Student: The target is the RNase III domain of Ribonuclease 3 from Mesoplasma florum: MHEFFENFGIKINDSKIFSTALTHNSYANETKTKETYQRLEFLGDAVLQMYVSKFLYLNFTNAPEGKLTKTRSDIVRQETLSEIAKMIDLGKIIRLGQGEIKSKGYEKPSILSDVYEAVTAAIYLDQT

The starting nanobody, numbered sequentially along its chain, is: QVQLQESGGGLVQAGGSLRLSCAASGSISSLYKITWYRQAPGKQREWVATMIVRSIILYASSVEGRFTLSRDNAKNTVYLQMNSLKPEDTAVYYCNLIVRGRHYWGQGTQVTVSS

Predicted structure:
């Protein structure tokens, strides 16, 4: 976990919040862990929307709002987020239950996308 | 370790075309972000185009419709096709790649567009 984030220039201050962001329901059910990534995913969606909006606003100064909105939705959709998650090997550090591992949950677009958003929230909270 | 070399710049008349290449010395299969910048003499470096992942491509308004960003993973190369060139496009062009979270820069290639 720490090594993964340090490769991206992120020093973890609160390892618990990152462990929570990486915990799928299937793992929590098997280990009786209560904290899972869903609440962090909820926050992470908003954080990601804000940062992407800021990037687009600053770099597309002559673009009409409709183009900014369309481009933002293309960046933050499940297909895009899951591809980014695969390219950074995020699936390797997700905590999954044994049944989910057997069904290759670490490659499922929905899980990768959800965890990417949850990790975004964890970084936001830990770095502020 | 990835090292980058830009090429394909040169002198061209207005309305002409050039294709810039950014050749990587290592595999770019984990490449998720490609950015081209340009810098004219006495000016700040300016964003030109970005590709996120394999399918999200964003262009600066000054180049949209004229420039096309692409990649060839088999050749470990990124391309910027520049059509309908204008004198205002004269600059040193730089590629920036992000591979596994690390930034890599080339040395730049000069593009000069004469009227």
């Amino acid at each position: 976990m720490h090594e993964f984030f340090e490769n991206f220039g992120i020093k973890i201050n609160d390892s618990k919040i990152f462990s929570t962001a990486l915990t799928h329901n299937s793992y929590a059910n098997e280990t009786k862990t209560k904290e899972t990534y869903q609440r962090l995913e909820f926050l992470g969606d908003a954080v990601l929307q804000m940062y992407v909006s800021k990037f687009l606003y600053l770099n597309f100064t002559n673009a009409p709002e409709g183009k900014l909105t369309k481009t933002r939705s293309d960046i933050v959709r499940q297909e895009t987020l899951s591809e980014i998650a695969k390219m950074i090997d995020l699936g390797k550090i997700i905590r999954l239950g044994q049944g989910e591992i057997k069904s290759k949950g670490y490659e499922k677009p929905s899980i990768l996308s959800d965890v990417y958003e949850a990790v975004t929230a964890a970084i936001y909270l830990d770095q502020t | 370790q990835v090292q980058l070399q830009e090429s394909g710049g040169g002198l061209v008349q207005a309305g002409g075309s050039l294709r810039l290449s950014c050749a990587a010395s290592g595999s770019i299969s984990s490449l998720y972000k490609i950015t081209w910048y340009r810098q004219a003499p006495g000016k700040q470096r300016e964003w030109v185009a970005t590709m996120i992942v394999r399918s999200i491509i964003l262009y600066a308004s000054s180049v949209e419709g004229r420039f096309t960003l692409s990649r060839d993973n088999a050749k470990n190369t990124v391309y910027l096709q520049m059509n309908s060139l204008k004198p205002e496009d004269t600059a040193v062009y730089y590629c920036n790649l992000i591979v596994r979270g690390r930034h890599y820069w080339g040395q730049g290639t000069q593009v000069t567009v004469s009227s």

Tutor: Every structure and outcome here is a prediction, with no experiment behind it.

Student: The first mutant is p.Ser30Phe/p.Ile52Met/p.Arg100Val, spanning the binder's CDR loops. The start has no reliable placement on the target, so its contacts are unknown. Would this be a step backward?

Tutor: Yes, predicted binding worsens. The mutant has no reliable placement either, so contacts cannot explain why, and the starting design stays.

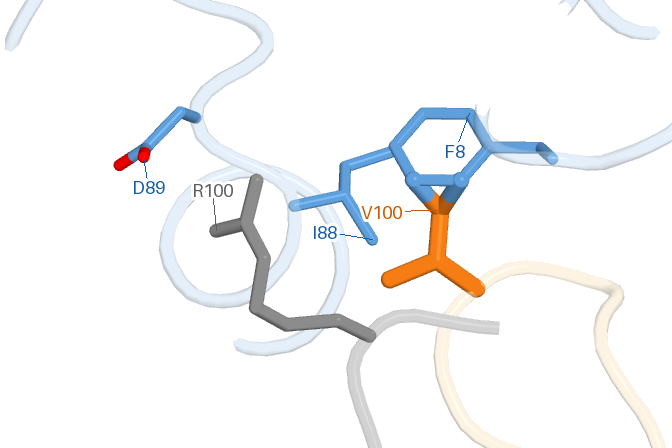
The p.Arg100Val site near target Phe8, Ile88 and Asp89, with the old side chain gray, the new one orange and target residues blue. Dashes in these pictures mark polar contacts in a single prediction; the discussion ignores those that don't recur across predictions.

Student: What is your best estimate for p.Leu31Tyr in CDR1, where the leucine has no known partner: stronger, weaker or preserved binding?

Tutor: Stronger, by this estimate, making it the best design so far. The binder now settles on the target, with Tyr31 grazing target Met87. The ring may help seat the loop, though so light a touch is only a partial explanation.

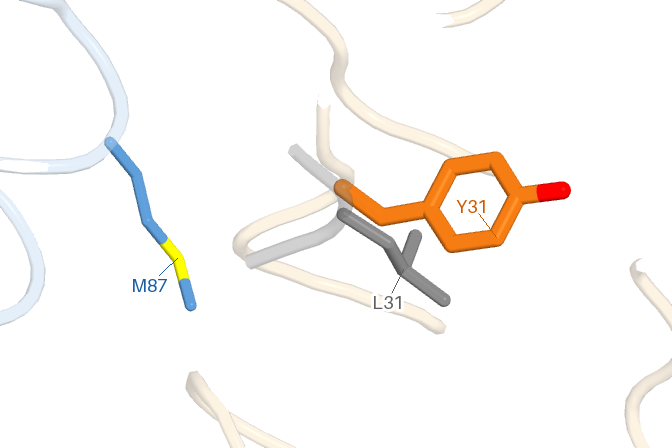
The p.Leu31Tyr substitution beside target Met87.

Student: Val53 in CDR2 rests against target Glu83, Ile84 and Met87. Would p.Val53Trp disrupt binding?

Tutor: Yes, predicted binding is severely disrupted, and the placement becomes uncertain. Tryptophan is probably too bulky for the space valine fills against this helix. We keep valine.

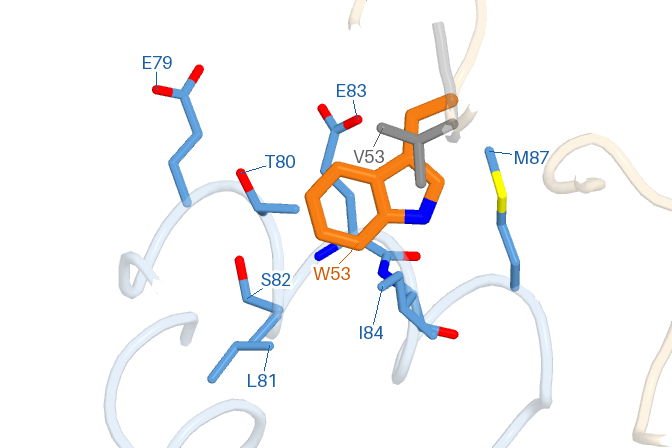
The p.Val53Trp substitution overlaid on the earlier pose, with target Thr80, Glu83, Ile84 and Met87.

Student: Leu58 in CDR2 lies against target Phe60. Summarise the binding consequence of p.Leu58Met.

Tutor: Reduced binding is predicted, with no dependable arrangement of the complex. Both residues are hydrophobic, but branched leucine may fit the aromatic ring better than flexible methionine. Leucine stays.

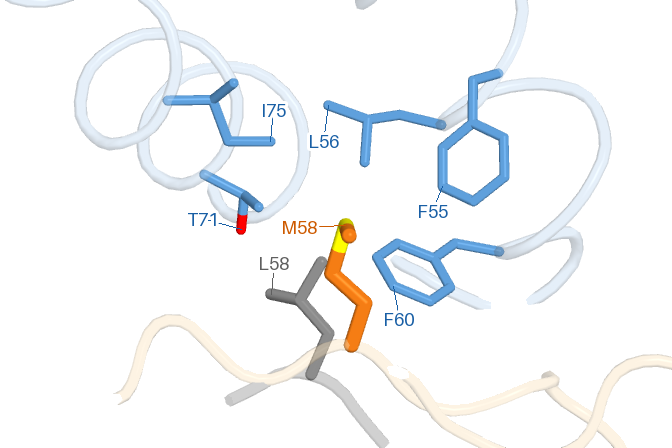
The p.Leu58Met substitution near target Phe55, Phe60 and Ile75.

Student: Ile56 in CDR2 contacts target Asp74, Ile75 and Thr80, while Gly101 in CDR3 brushes target Phe8. Would p.Ile56Trp/p.Gly101Tyr set the binder back?

Tutor: Yes, a long way in the prediction, and its position is no longer clear. Either large ring could crowd the interface, but we cannot tell which matters. Neither is kept.

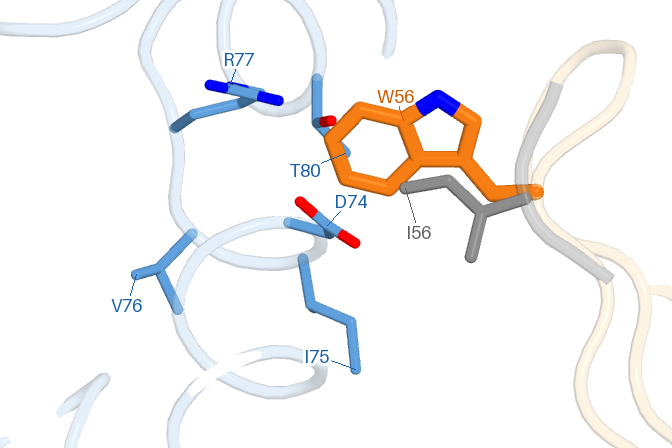
The p.Ile56Trp substitution overlaid on the earlier pose, with target Asp74, Ile75 and Thr80.

Student: The binder's Tyr31 lightly touches target Met87. Would you expect p.Tyr31Lys to strengthen, weaken or preserve binding?

Tutor: Weaken it, by this estimate, leaving the binder without a settled position. A positive charge may be unwelcome near target Lys86 and hydrophobic Met87. Tyrosine remains.

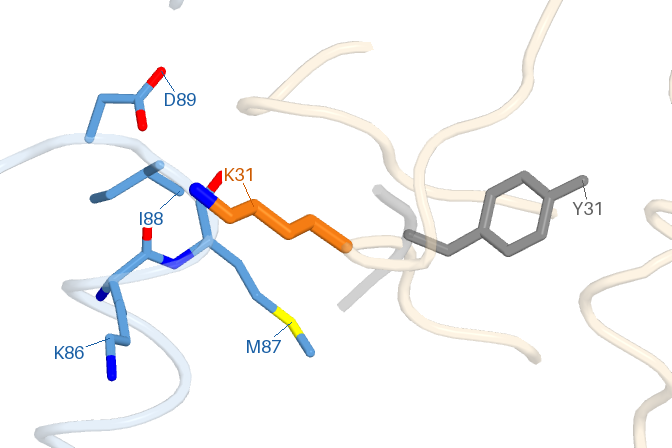
The p.Tyr31Lys substitution overlaid on the earlier pose, with target Lys86 and Met87.

Student: Lys33 in CDR1 has no lasting target contact, and Ile52 in CDR2 leans on target Ile75. Would p.Lys33Ser/p.Ile52Leu disrupt binding?

Tutor: No, it enhances predicted binding and becomes the best design so far. Ser33 grazes target Met87, and Leu52 meets target Ile84. Meanwhile, binder Tyr32 loses target Met87 and Ile88, and binder Ile56 loses target Thr80. Removing a long, charged side chain may ease the approach to Met87, but the substitutions' contributions cannot be separated.

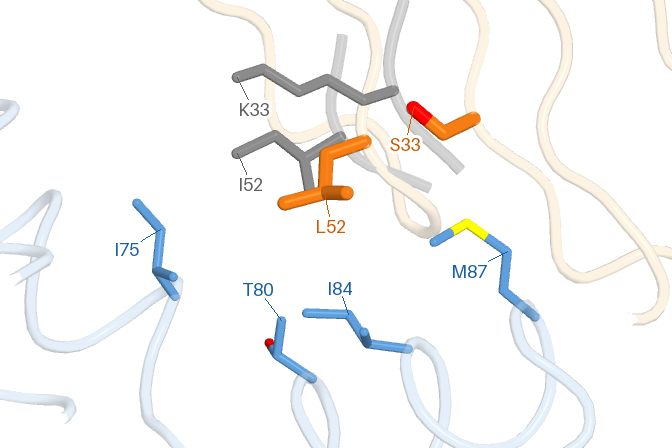
The p.Lys33Ser/p.Ile52Leu substitutions with target Ile75, Ile84 and Met87.

Student: Binder Leu58 contacts target Phe60. In CDR3, Ile98 rests on target Met87, and Gly101 hydrogen-bonds to it, backbone to backbone. What follows from p.Leu58Glu/p.Ile98Gly/p.Gly101Ala?

Tutor: Greatly reduced binding is predicted, with no trustworthy placement, so all are dropped. Glutamate brings charge to a hydrophobic patch, glycine removes packing, and alanine may restrict the loop's backbone. Any of these could be responsible.

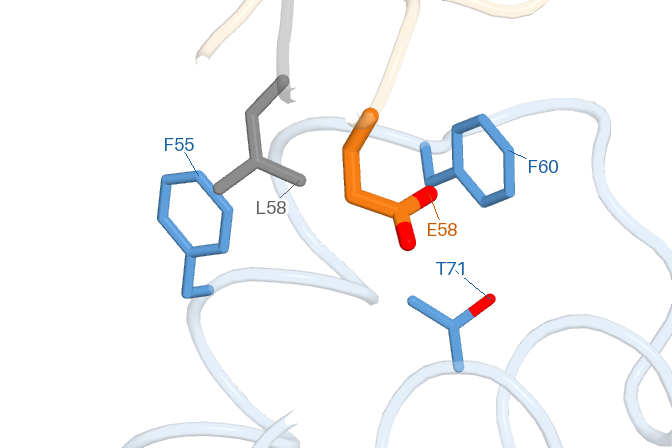
The p.Leu58Glu substitution with target Phe55, Phe60 and Thr71.

Student: Arg54 in CDR2 forms a salt bridge with target Glu83, Leu58 still meets target Phe60, and Arg100 in CDR3 has a backbone hydrogen bond with target Met87. Would p.Arg54Phe/p.Leu58Pro/p.Arg100Val be a step backward?

Tutor: Yes, predicted binding worsens sharply, and no clear complex emerges. Phenylalanine cannot form the salt bridge, and proline may distort the strand, though neither effect is isolated. The mutant is discarded.

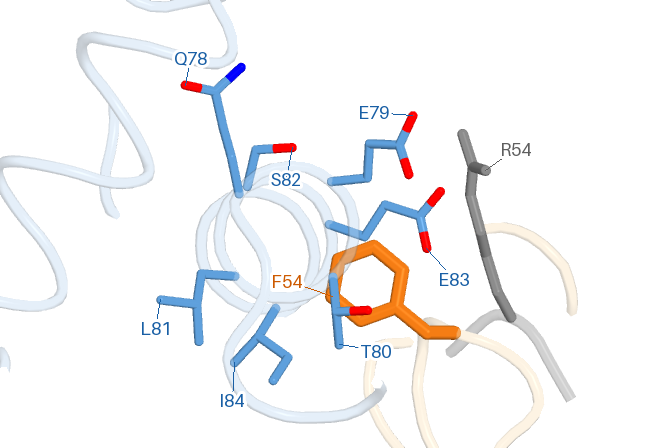
The p.Arg54Phe substitution overlaid on the earlier pose, with target Glu79, Thr80 and Glu83.

Student: Ser55 in CDR2 makes no consistent contact with the target. What is your estimate for p.Ser55Asp?

Tutor: It strengthens binding, by this estimate, and is carried forward. Asp55 also stays clear of the target, but binder Arg54 and Ile56 now pack against target Thr80, and framework Ser61 hydrogen-bonds to the backbone of target Asn59. Aspartate often stabilises tight turns, so it may help position its neighbours.

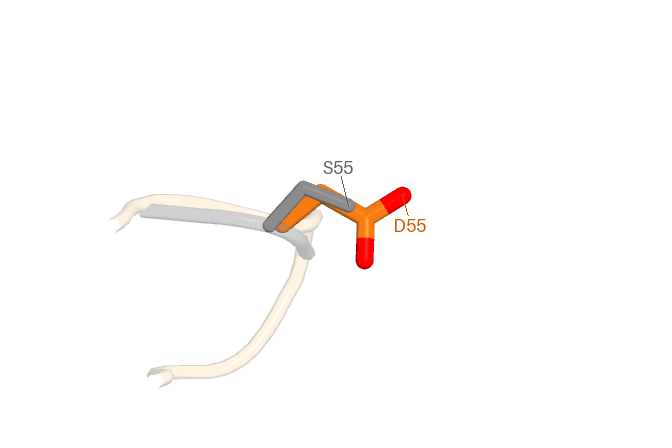
The p.Ser55Asp substitution, with no target residue close enough to show.

Student: Ile57, also in CDR2, lacks a regular target partner. Would p.Ile57Lys disrupt binding?

Tutor: No, modelled binding improves, giving a new best design so far. Lys57 has no lasting partner either, so contacts do not explain the gain. Lysine may simply suit an exposed position better.

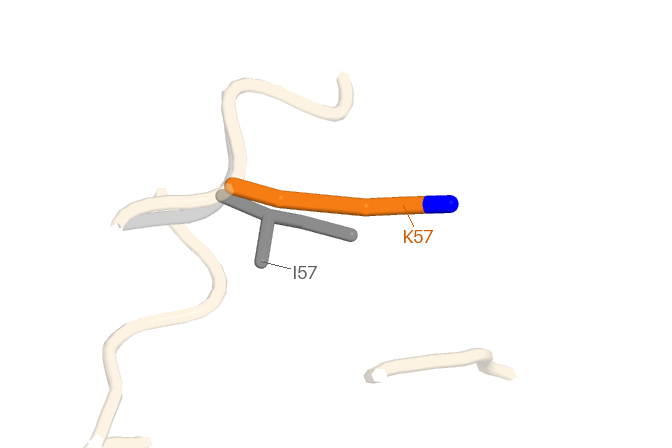
The p.Ile57Lys substitution, with no target residue within drawing range.

Student: Binder Tyr31 now lies against target Glu83, Lys86 and Met87. Binder Arg54, though near positive target Arg77, contacts Glu79, Thr80 and Glu83, with a salt bridge to Glu79 and a hydrogen bond to Thr80. Summarise the consequence of p.Tyr31Trp/p.Arg54Phe.

Tutor: Much weaker binding is predicted, and the placement becomes unreliable. Both mutants containing Phe54 fare badly, suggesting this acidic patch prefers arginine, but each carries other changes, and Trp31 could be too large. Neither substitution stays.

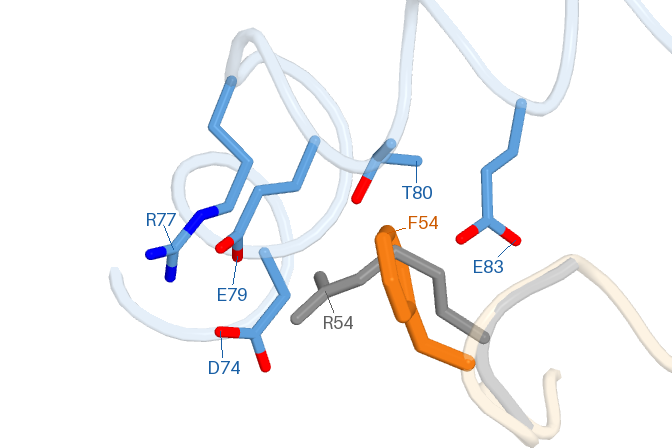
The p.Arg54Phe substitution overlaid on the earlier pose, with target Arg77, Glu79, Thr80 and Glu83.

Student: Binder Arg100 holds target Met87 through a backbone hydrogen bond. Would p.Arg100Phe be a step backward?

Tutor: Yes, predicted binding worsens, so arginine stays. The binder shifts, with Phe100 nestling against target Ile88, Tyr116, Val119 and Ile123 and its backbone hydrogen-bonding to Tyr116. Binder Val2 and Ser27 gain hydrogen bonds to target Asn7, and Val2 meets Phe8. However, binder Tyr31 leaves target Glu83 and Lys86, and binder Val53 leaves Met87. The new hydrophobic contacts apparently fail to repay the lost grip on the helix.

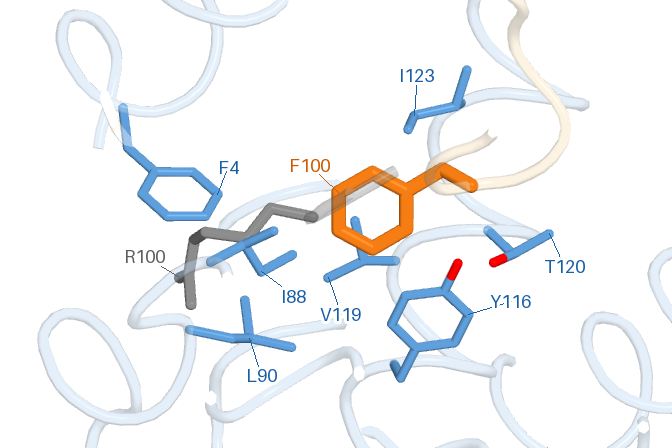
The p.Arg100Phe substitution, with the old binder overlaid on the new pose, near target Ile88, Tyr116, Val119 and Ile123.

Student: Binder Tyr31 contacts target Glu83, Lys86 and Met87, Tyr59 in CDR2 skims target Phe60, and His103 in CDR3 skims target Asn7. Would you expect p.Tyr31Pro/p.Tyr59Asn/p.His103Thr to strengthen, weaken or preserve binding?

Tutor: Strengthen it, by this estimate, so all three are kept. Pro31 retains target Glu83 and Lys86, while binder Ser33 now packs against Met87. The binder's Asn59 lightly touches the target's Asn59 and Phe60, and Thr103 brushes target Phe8. Proline may stiffen CDR1, but no single substitution can take the credit.

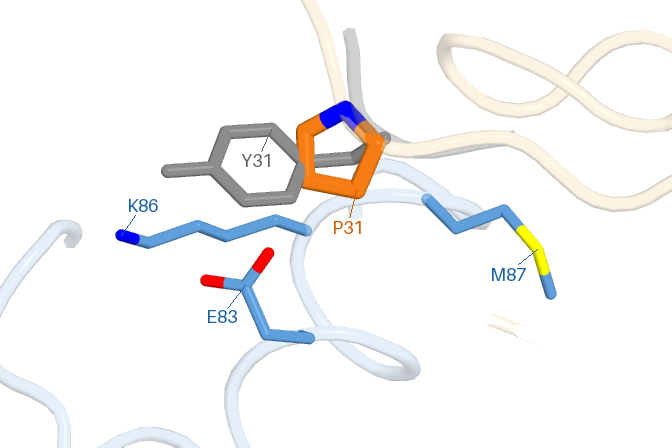
The p.Tyr31Pro substitution with target Glu83, Lys86 and Met87.

Student: Binder Val53 sits against target Glu83 and Met87. Would p.Val53Thr disrupt binding?

Tutor: Yes, predicted binding suffers, and valine stays. Thr53 only grazes target Thr80, Glu83 and Met87. Binder Leu52 gains packing on target Ile75 and Ile84, but binder Pro31 loses Glu83, and binder Arg54 moves away from Arg77 and Glu79. Threonine matches valine's shape with a hydroxyl replacing a methyl, so this site probably wants a nonpolar side chain as well as a small one.

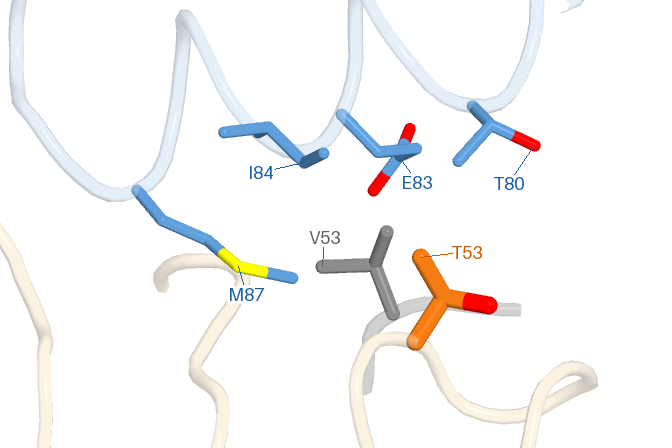
The p.Val53Thr substitution with target Thr80, Glu83, Ile84 and Met87.

Student: Binder Arg100 still has its backbone hydrogen bond with target Met87. Summarise the consequence of p.Arg100Pro.

Tutor: Greatly reduced binding is predicted, so it is not kept. Pro100 rests on Met87, but the backbone hydrogen bonds from both positions 100 and 101 disappear. Proline has no amide hydrogen and restricts the backbone, which probably prevents this pairing.

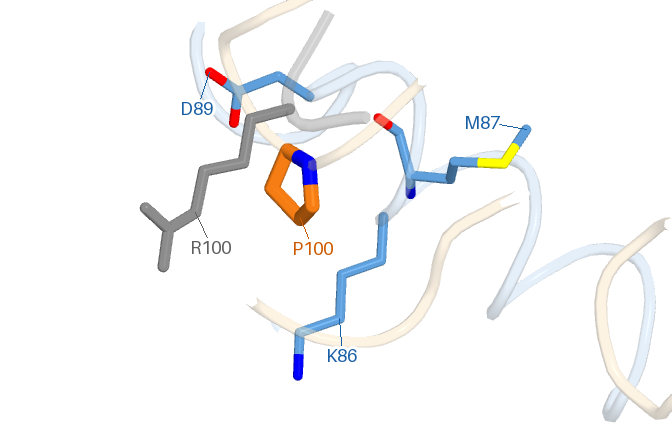
The p.Arg100Pro substitution with target Lys86, Met87 and Asp89.

Student: Which design is best overall?

Tutor: The one carrying p.Leu31Pro/p.Lys33Ser/p.Ile52Leu/p.Ser55Asp/p.Ile57Lys/p.Tyr59Asn/p.His103Thr. Its predicted binding is far better than the start's, and its interface is modelled with confidence: QVQLQESGGGLVQAGGSLRLSCAASGSISSPYSITWYRQAPGKQREWVATMLVRDIKLNASSVEGRFTLSRDNAKNTVYLQMNSLKPEDTAVYYCNLIVRGRTYWGQGTQVTVSS

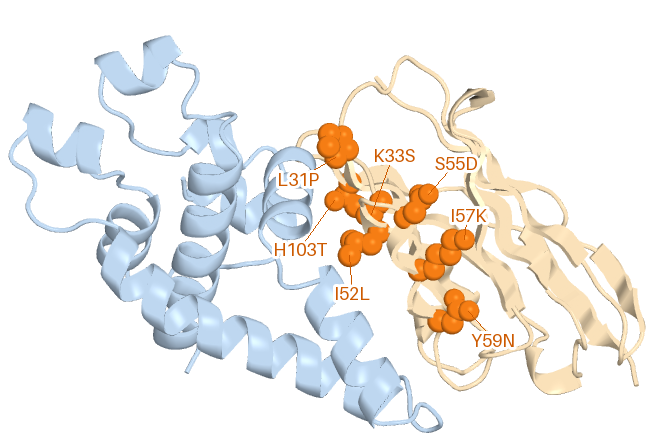
The final complex, with the target pale blue, the binder pale orange and side chains that differ from the start as orange spheres.

Student: What does this target want from a binder?

Tutor: The predictions favor a close fit around target Met87, with small, nonpolar Val53, Ser33 and hydrophobic Ile98 against it, and the backbones of Arg100 and Gly101 hydrogen-bonded to it. Along the same helix, binder Pro31 meets target Glu83 and Lys86, while binder Arg54 supplies positive charge near Glu79 and Glu83 and a hydrogen bond to Thr80.

They also favor branched hydrophobic side chains at binder positions 56 and 58, covering target Ile75 and Phe60. The framework extends the interface, with Trp47 against target Phe55 and Asn59, and Ser61 hydrogen-bonding to Asn59 and Thr61. Away from direct contact, Asp55 and Lys57 are preferred.

The predictions argue against tryptophan or threonine at binder position 53, lysine at 31, methionine at 58, and phenylalanine or proline at 100. Aromatics at 54, 56 and 101 also look risky, though they appear only alongside other substitutions.